User: The target is an antibiotic biosynthesis monooxygenase from Actinomycetota.

Target sequence: MVGVLARFEFIAGHEEEISRFFAEGRAIVEGQPVSTGWYAARLGPTTYAAFAVFATEADRDGLLAAGGPVLSKTYGHLFAVPPTFDKADIVEHRTPAPVE

Starting minibinder: SIAFLYNGADSAIDVLRRAGDAGSPAVASAIDGQDEAAEEVARQHPEFRRELRRLFRRARRRYERRPGPEEVRVYVDALEVLRGMLRRLARRQ

Modelled complex:
Amino acid sequence: MVGVLARFEFIAGHEEEISRFFAEGRAIVEGQPVSTGWYAARLGPTTYAAFAVFATEADRDGLLAAGGPVLSKTYGHLFAVPPTFDKADIVEHRTPAPVE
Amino acid sequence: SIAFLYNGADSAIDVLRRAGDAGSPAVASAIDGQDEAAEEVARQHPEFRRELRRLFRRARRRYERRPGPEEVRVYVDALEVLRGMLRRLARRQ
């Protein structure tokens, strides 16, 4: 079981477009249902992270290869600094129940 | 974003190198995304345009005719060139 941690720093004042970026990212994951978990989190006013989990490296890398160019084309102008992508092995996991 | 495109190309290389079935949906999907990435770089960076279009159009034509191990290797070679170009572009930012 593997994952990827993406970190984003956005240019201020683009909250609607940032929301659409993460909504489209979710839609890409749902359209290629290889991810066993996906989270997008706001860490500060313009600082976000996403973490996705996959059964195999092939599933993770396939989604990144297919989906990344789509998001880059539409939303690449939103980033204050280049995003980072850290590929990881999952050492422990539990999928929590949805929170309200 | 050059970081997104680099991550995508690097990931595609791993998909194609580890693929047991050249004609699988995973390989086809990765290649489709990377054709778009290569064309985006070619449109925005004239210094790379002719080489990228030549490499990816040739790789695509071969793959569509017969998706086999050799055709996947031709695509990996093109992706390595794209990844190198993206690395150079990232250093300029």
């Amino acid at each position: 079981m593997v994952g990827v941690l993406a970190r984003f720093e956005f240019i201020a004042g683009h909250e609607e477009e940032i929301s659409r970026f993460f909504a489209e990212g979710r839609a890409i994951v749902e359209g290629q249902p290889v991810s066993t978990g996906w989270y997008a989190a706001r860490l500060g006013p313009t600082t976000y992270a996403a973490f996705a989990v996959f059964a195999t490296e092939a599933d993770r890398d396939g989604l990144l290869a297919a989906g990344g160019p789509v998001l880059s084309k539409t939303y690449g102008h939103l980033f204050a600094v280049p995003p980072t992508f850290d590929k990881a092995d999952i050492v422990e996991h539990r999928t929590p129940a949805p929170v309200e | 974003s050059i970081a997104f495109l680099y991550n995508g190309a690097d990931s595609a290389i791993d998909v194609l190198r580890r693929a047991g079935d050249a004609g699988s949906p995973a390989v086809a999907s990765a290649i489709d995304g990377q054709d778009e990435a290569a064309e985006e770089v070619a449109r925005q960076h004239p210094e790379f345009r002719r080489e990228l279009r030549r490499l990816f159009r040739r790789a695509r034509r071969r793959y569509e005719r017969r998706p086999g191990p050799e055709e996947v290797r031709v695509y990996v070679d093109a992706l390595e060139v794209l990844r190198g170009m993206l690395r150079r572009l990232a250093r300029r930012q």

What is the site like?

Expert: It combines a helical stretch of the target, from Glu57 to Gly76, with a hydrophobic patch that includes Phe8, Phe21, Phe79, Pro83 and Phe85. The binder meets it mainly with helices 1 and 2. All structures and effects here are computed, not measured, by comparing predicted interfaces. Each round mutates the template, meaning the best design so far.

User: What does D14E do in the first round?

Expert: Predicted binding is unchanged, so the template stays. The binder's Asp14, in helix 1, sits near the target's Asp61, a like charge. Glutamate only grazes Asp61 but is still negative, which may be why nothing is gained.

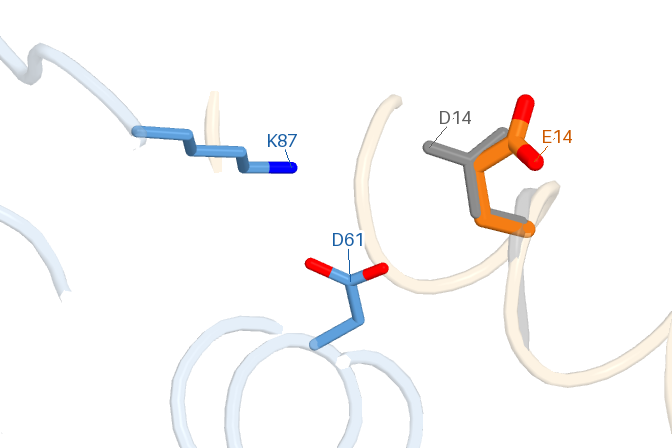
D14E near the target's Asp61 and Lys87, with the old side chain gray, the new one orange and target residues blue. These views use one predicted model apiece and draw its polar contacts as dashes; the description keeps to bonds found in a majority of the models.

User: What about F4Y, N7F, S11H and S29Y together?

Expert: Predicted binding is greatly reduced, and the set is dropped. In the template, helix 1 sets Phe4 in the hydrophobic patch, Asn7 against the target's Phe85, and Ser11 in a hydrogen bond with its Lys87. Ser29, in helix 2, is peripheral. Every replacement is larger, so crowding is possible, but the variant has no reliable pose to show it.

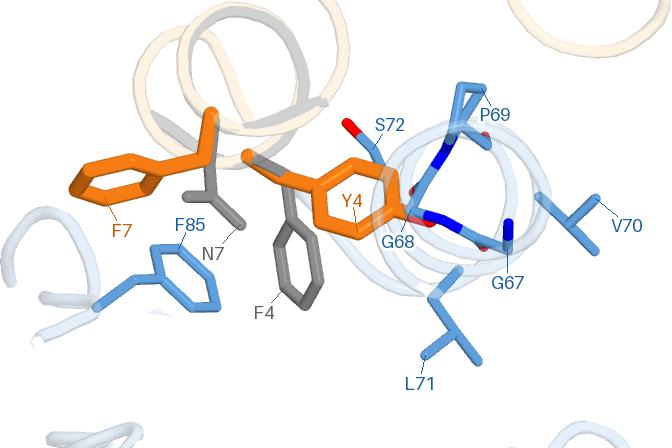
F4Y and N7F overlaid on the template's pose, near the target's Gly68, Leu71, Ser72 and Phe85.

User: And F4Y with A37Q?

Expert: This pair is expected to reduce affinity sharply and is discarded. Tyrosine adds a hydroxyl to the binder's Phe4 ring, while glutamine replaces little Ala37, which rests on the target's Pro69 from helix 2. With no dependable placement for the binder, neither mutation can be singled out.

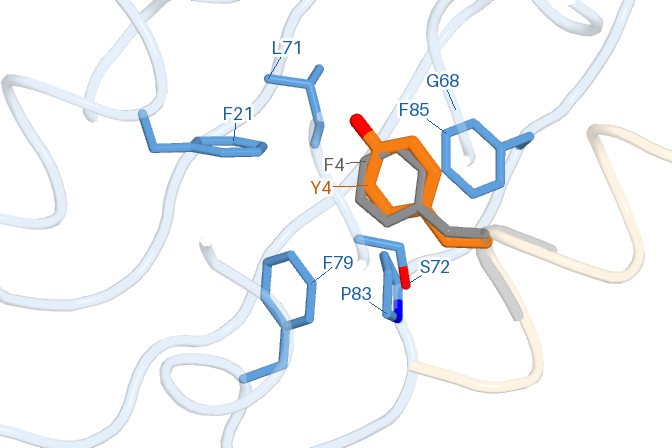
F4Y among the target's Phe21, Leu71, Phe79 and Phe85.

User: How does V15L fare?

Expert: Predicted binding is improved, making this the new template. The binder's Val15, in helix 1, lies against the target's Asp61, whereas leucine reaches Ala58, plausibly a better partner for a nonpolar side chain. The binder's Ala3 also gains contact with the target's Pro82.

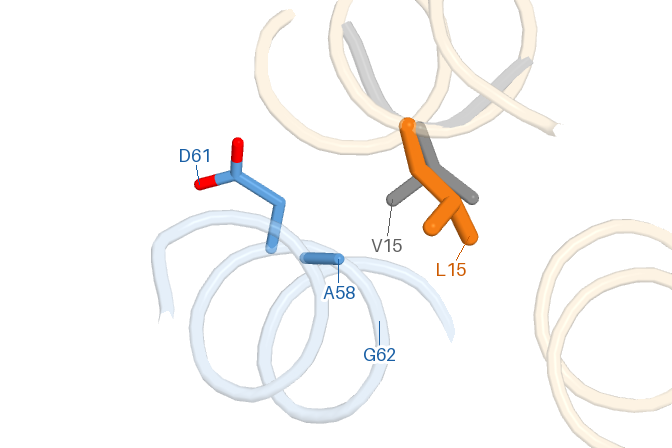
V15L beside the target's Ala58, Asp61 and Gly62.

User: What happens with S1M, F4N, A12M and A30W?

Expert: They are expected to reduce affinity severely, so the template stays. The binder's Ser1 touches the target's Phe79, while its Ala12 and Ala30 skim the target's Ala65. Polar asparagine at position 4 may suit the hydrophobic patch poorly, and the other three add bulk, but the pose is too uncertain to tell what matters.

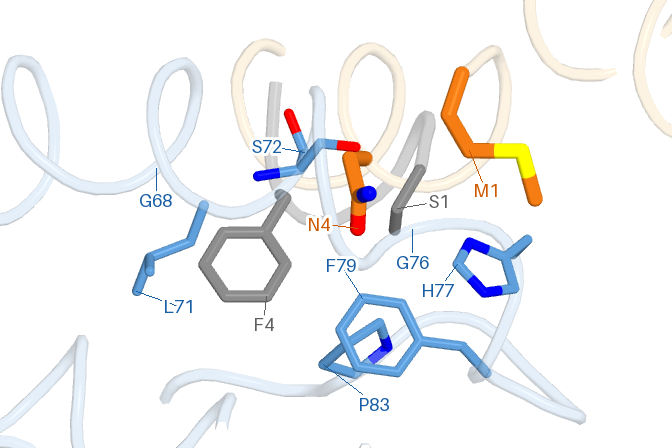
F4N and S1M near the target's Leu71, Ser72, Phe79 and Pro83.

User: What do E40Q and E64R do?

Expert: The pair is expected to enhance affinity and is carried forward. In helix 2, the binder's Glu40 only brushes the target's Lys73. Gln40 lies against that lysine and hydrogen-bonds to the backbone of Pro69, which the binder's Glu36 now touches too. An amide can donate a hydrogen bond where a carboxylate cannot, so this may explain the gain. Binder position 64, in helix 3, makes no lasting contact either way, but neither mutation is tested alone.

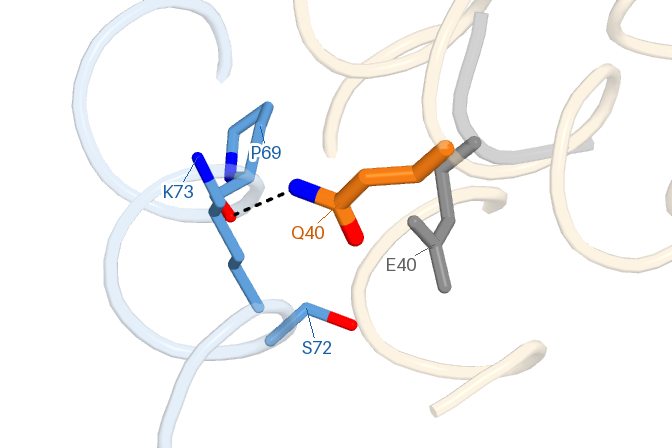
E40Q beside the target's Pro69, Ser72 and Lys73.

User: And S29A?

Expert: Predicted binding is unchanged, and the mutation is not kept. Serine and alanine both just skim the target's Gln32 and Ala66, so the hydroxyl seems to contribute little.

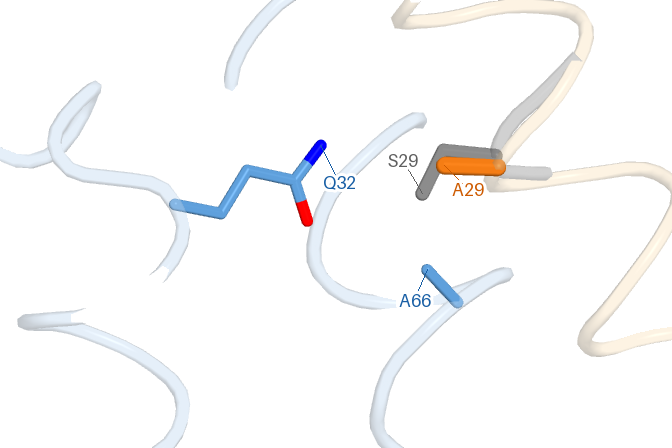
S29A near the target's Gln32 and Ala66.

User: What about F4L?

Expert: Affinity is expected to stay about the same, and the template keeps Phe4. Leucine still meets the target's Leu71, Ser72, Phe79 and Phe85, but loses Phe8, Phe21, Gly68 and Pro83. The contacts don't explain why this costs so little, though a hydrophobic side chain without a ring may be enough.

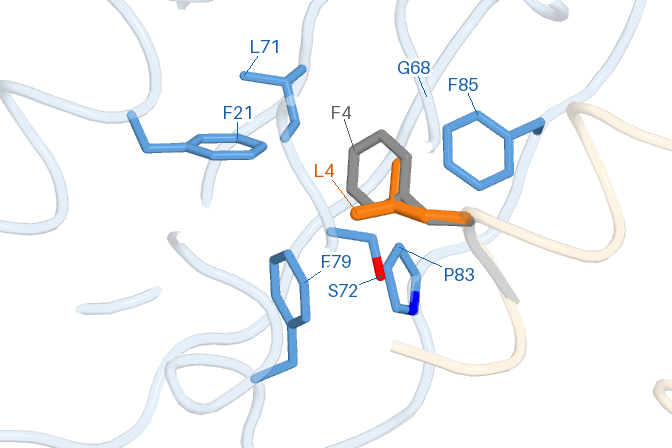
F4L among the target's Phe21, Leu71, Phe79 and Phe85.

User: How do N7L, R18N, Q34A and Q40E fare together?

Expert: Predicted binding is much reduced, and they are dropped. The binder's Leu7 keeps contact with the target's Phe85 and adds Leu64. However, the binder loses Arg18's salt bridge to the target's Glu57, and the hydrogen bonds from Gln34 and Gln40 to the backbones of Ala65 and Pro69. Its Glu36 also lets go of Pro69 and Lys73. These polar losses probably outweigh the added contact.

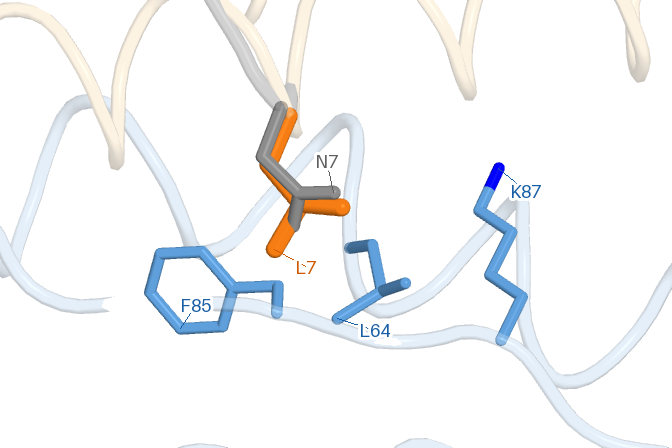
N7L near the target's Leu64, Phe85 and Lys87.

User: What about A3Y, S11H, Q40Y and R43E?

Expert: A large reduction in affinity is predicted, leaving the template as it is. Rings replace the binder's Ala3, beside the target's Pro82 and Pro83, and its hydrogen-bonding Ser11 and Gln40. Reversing the charge of the binder's Arg43 could suit the target's nearby Lys73, but no trustworthy pose emerges to check this.

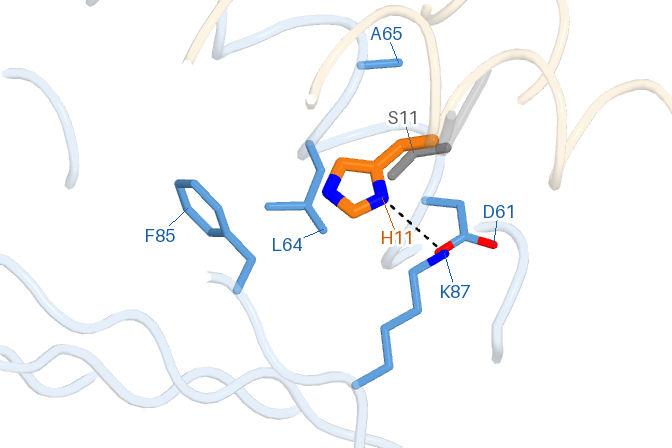
S11H near the target's Asp61, Leu64, Phe85 and Lys87.

User: And S1A with Q93R, at the binder's two ends?

Expert: Predicted binding is reduced, so neither is kept. Like Ser1, Ala1 hydrogen-bonds through its backbone to the target's Ser72, but it touches Gly76 instead of Phe79. Arg93 loses Gln93's faint contact with the target's Pro82. Either change could be responsible.

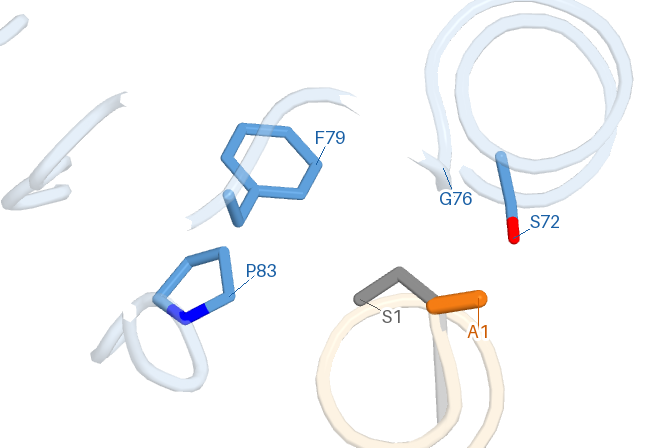
S1A near the target's Ser72, Gly76 and Phe79.

User: What do A3I, N7T, S29L and Q93H do?

Expert: They are expected to reduce affinity greatly and are discarded. The binder's Ile3 loses the proline contacts that Ala3 makes, Thr7 only grazes the target's Phe85, and Leu29 and His93 have no steady partner. The binder's Ser1 and Leu5 also part from the target's Phe79 and Ser72, respectively, suggesting that the start of helix 1 shifts.

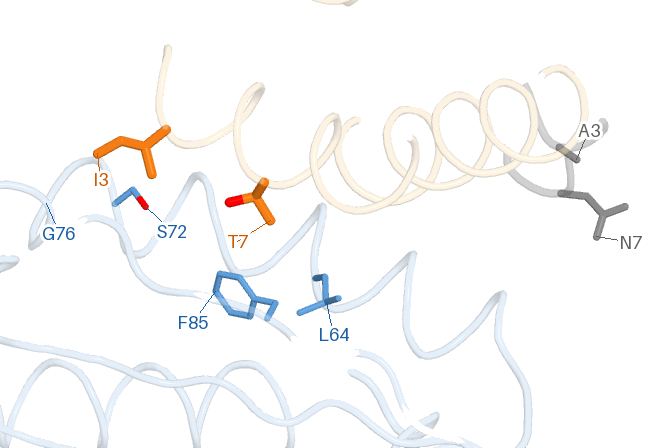
A3I and N7T, with the template overlaid on the variant's pose, near the target's Leu64, Ser72, Gly76 and Phe85.

User: How about N7Y alone?

Expert: Predicted binding is reduced, and Asn7 stays. Tyrosine touches the target's Phe85 as asparagine does, while the binder's Ser1 and Ser11 gain contacts with the target's Gly76 and Leu64. These contacts don't account for the decline.

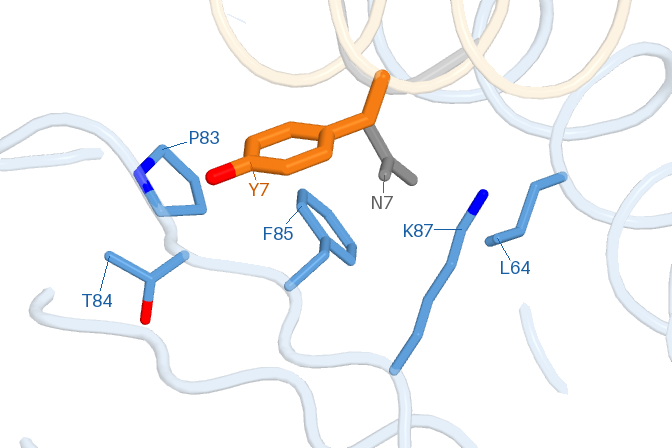
N7Y near the target's Leu64, Phe85 and Lys87.

User: And Q34E?

Expert: No real change in affinity is predicted, so the template stands. The binder's Gln34, in helix 2, hydrogen-bonds to the backbone of the target's Ala65, while glutamate simply leans on that residue. The bond therefore appears dispensable.

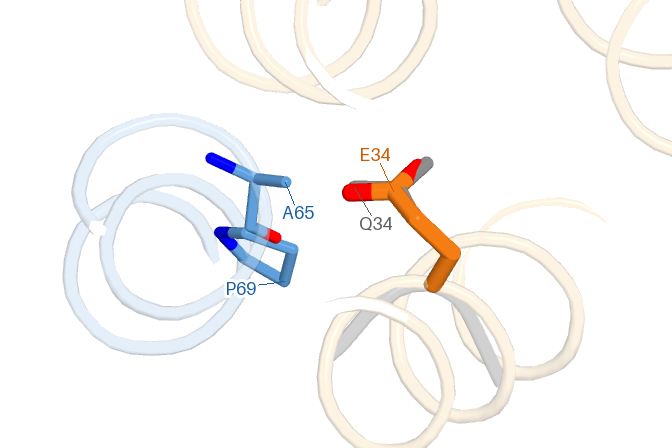
Q34E beside the target's Ala65 and Pro69.

User: What happens with F4Y, G8A, S29A and Q34M?

Expert: This set is expected to enhance affinity and becomes the template. The binder's Tyr4 keeps Phe4's partners except the target's Pro83. Gly8 only skims the target's Leu64 and Ala65, but Ala8 reaches Pro69, and alanine also favors a helix. Met34 trades the hydrogen bond for contact with Ala65 and Pro69, while Ala29 stays peripheral.

Nonpolar cover around Pro69 may be the benefit, though no single mutation can take the credit. Tyrosine is tolerated here, so the earlier F4Y losses may stem from the accompanying mutations.

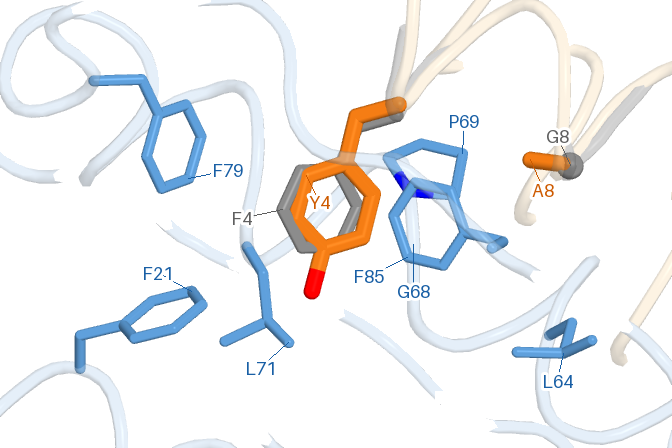
F4Y and G8A near the target's Phe21, Leu64, Pro69, Phe79 and Phe85.

User: What about A3P, Y4G, L15E and E36D?

Expert: Predicted binding is drastically reduced, and they are dropped. No reliable pose is found, so the reasons are inferred. Glycine removes the binder's ring from the hydrophobic patch, proline may alter the start of helix 1, and Glu15 brings negative charge near the target's Asp61. Asp36 may be too short for Glu36's salt bridge to the target's Lys73.

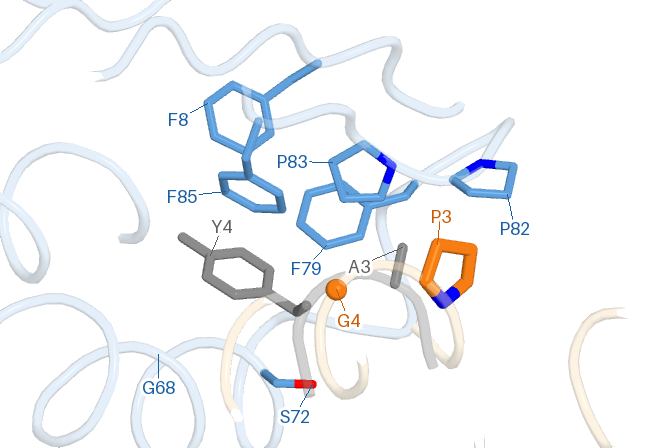
Y4G and A3P overlaid on the template's pose, near the target's Phe8, Phe79, Pro82, Pro83 and Phe85.

User: And R18L with M34K?

Expert: Affinity is expected to fall steeply, so the template stays. Leucine cannot form the salt bridge from the binder's Arg18 to the target's Glu57, and lysine puts a charge where Met34 covers Ala65 and Pro69. Either could matter, and the binder's placement is too uncertain to say which.

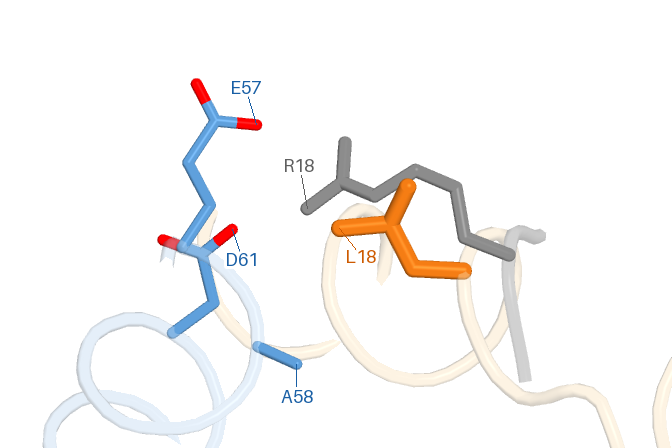
R18L overlaid on the template's pose, near the target's Glu57, Ala58 and Asp61.

User: Which design is best overall?

Expert: The one carrying F4Y, G8A, V15L, S29A, Q34M, E40Q and E64R. Its predicted binding is greatly improved over the start, and its interface is modelled with confidence.

Final sequence: SIAYLYNAADSAIDLLRRAGDAGSPAVAAAIDGMDEAAEQVARQHPEFRRELRRLFRRARRRYRRRPGPEEVRVYVDALEVLRGMLRRLARRQ

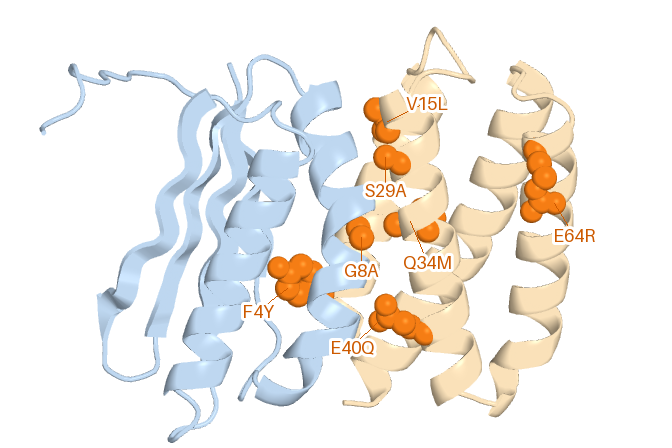
The final complex, with the target pale blue, the binder pale orange and side chains that differ from the start as orange spheres.

User: So what does this target want from a binder?

Expert: The predictions favor a sizeable hydrophobic side chain at binder position 4, whether phenylalanine, leucine or tyrosine, and leucine at 15 against the target's Ala58. Around the target's Pro69, the best design has nonpolar Leu5, Ala8, Met34 and Ala37. It also keeps polar links from the binder's Ser11 to Lys87, Arg18 to Glu57, Glu36 to Lys73 and Gln40 to the Pro69 backbone.

The predictions disfavor tyrosine at binder position 7. Variants with glycine or asparagine at 4, larger residues at 3 or 11, or no arginine at 18 also fare poorly. Those mutations always come with others, so the case for avoiding them is less certain.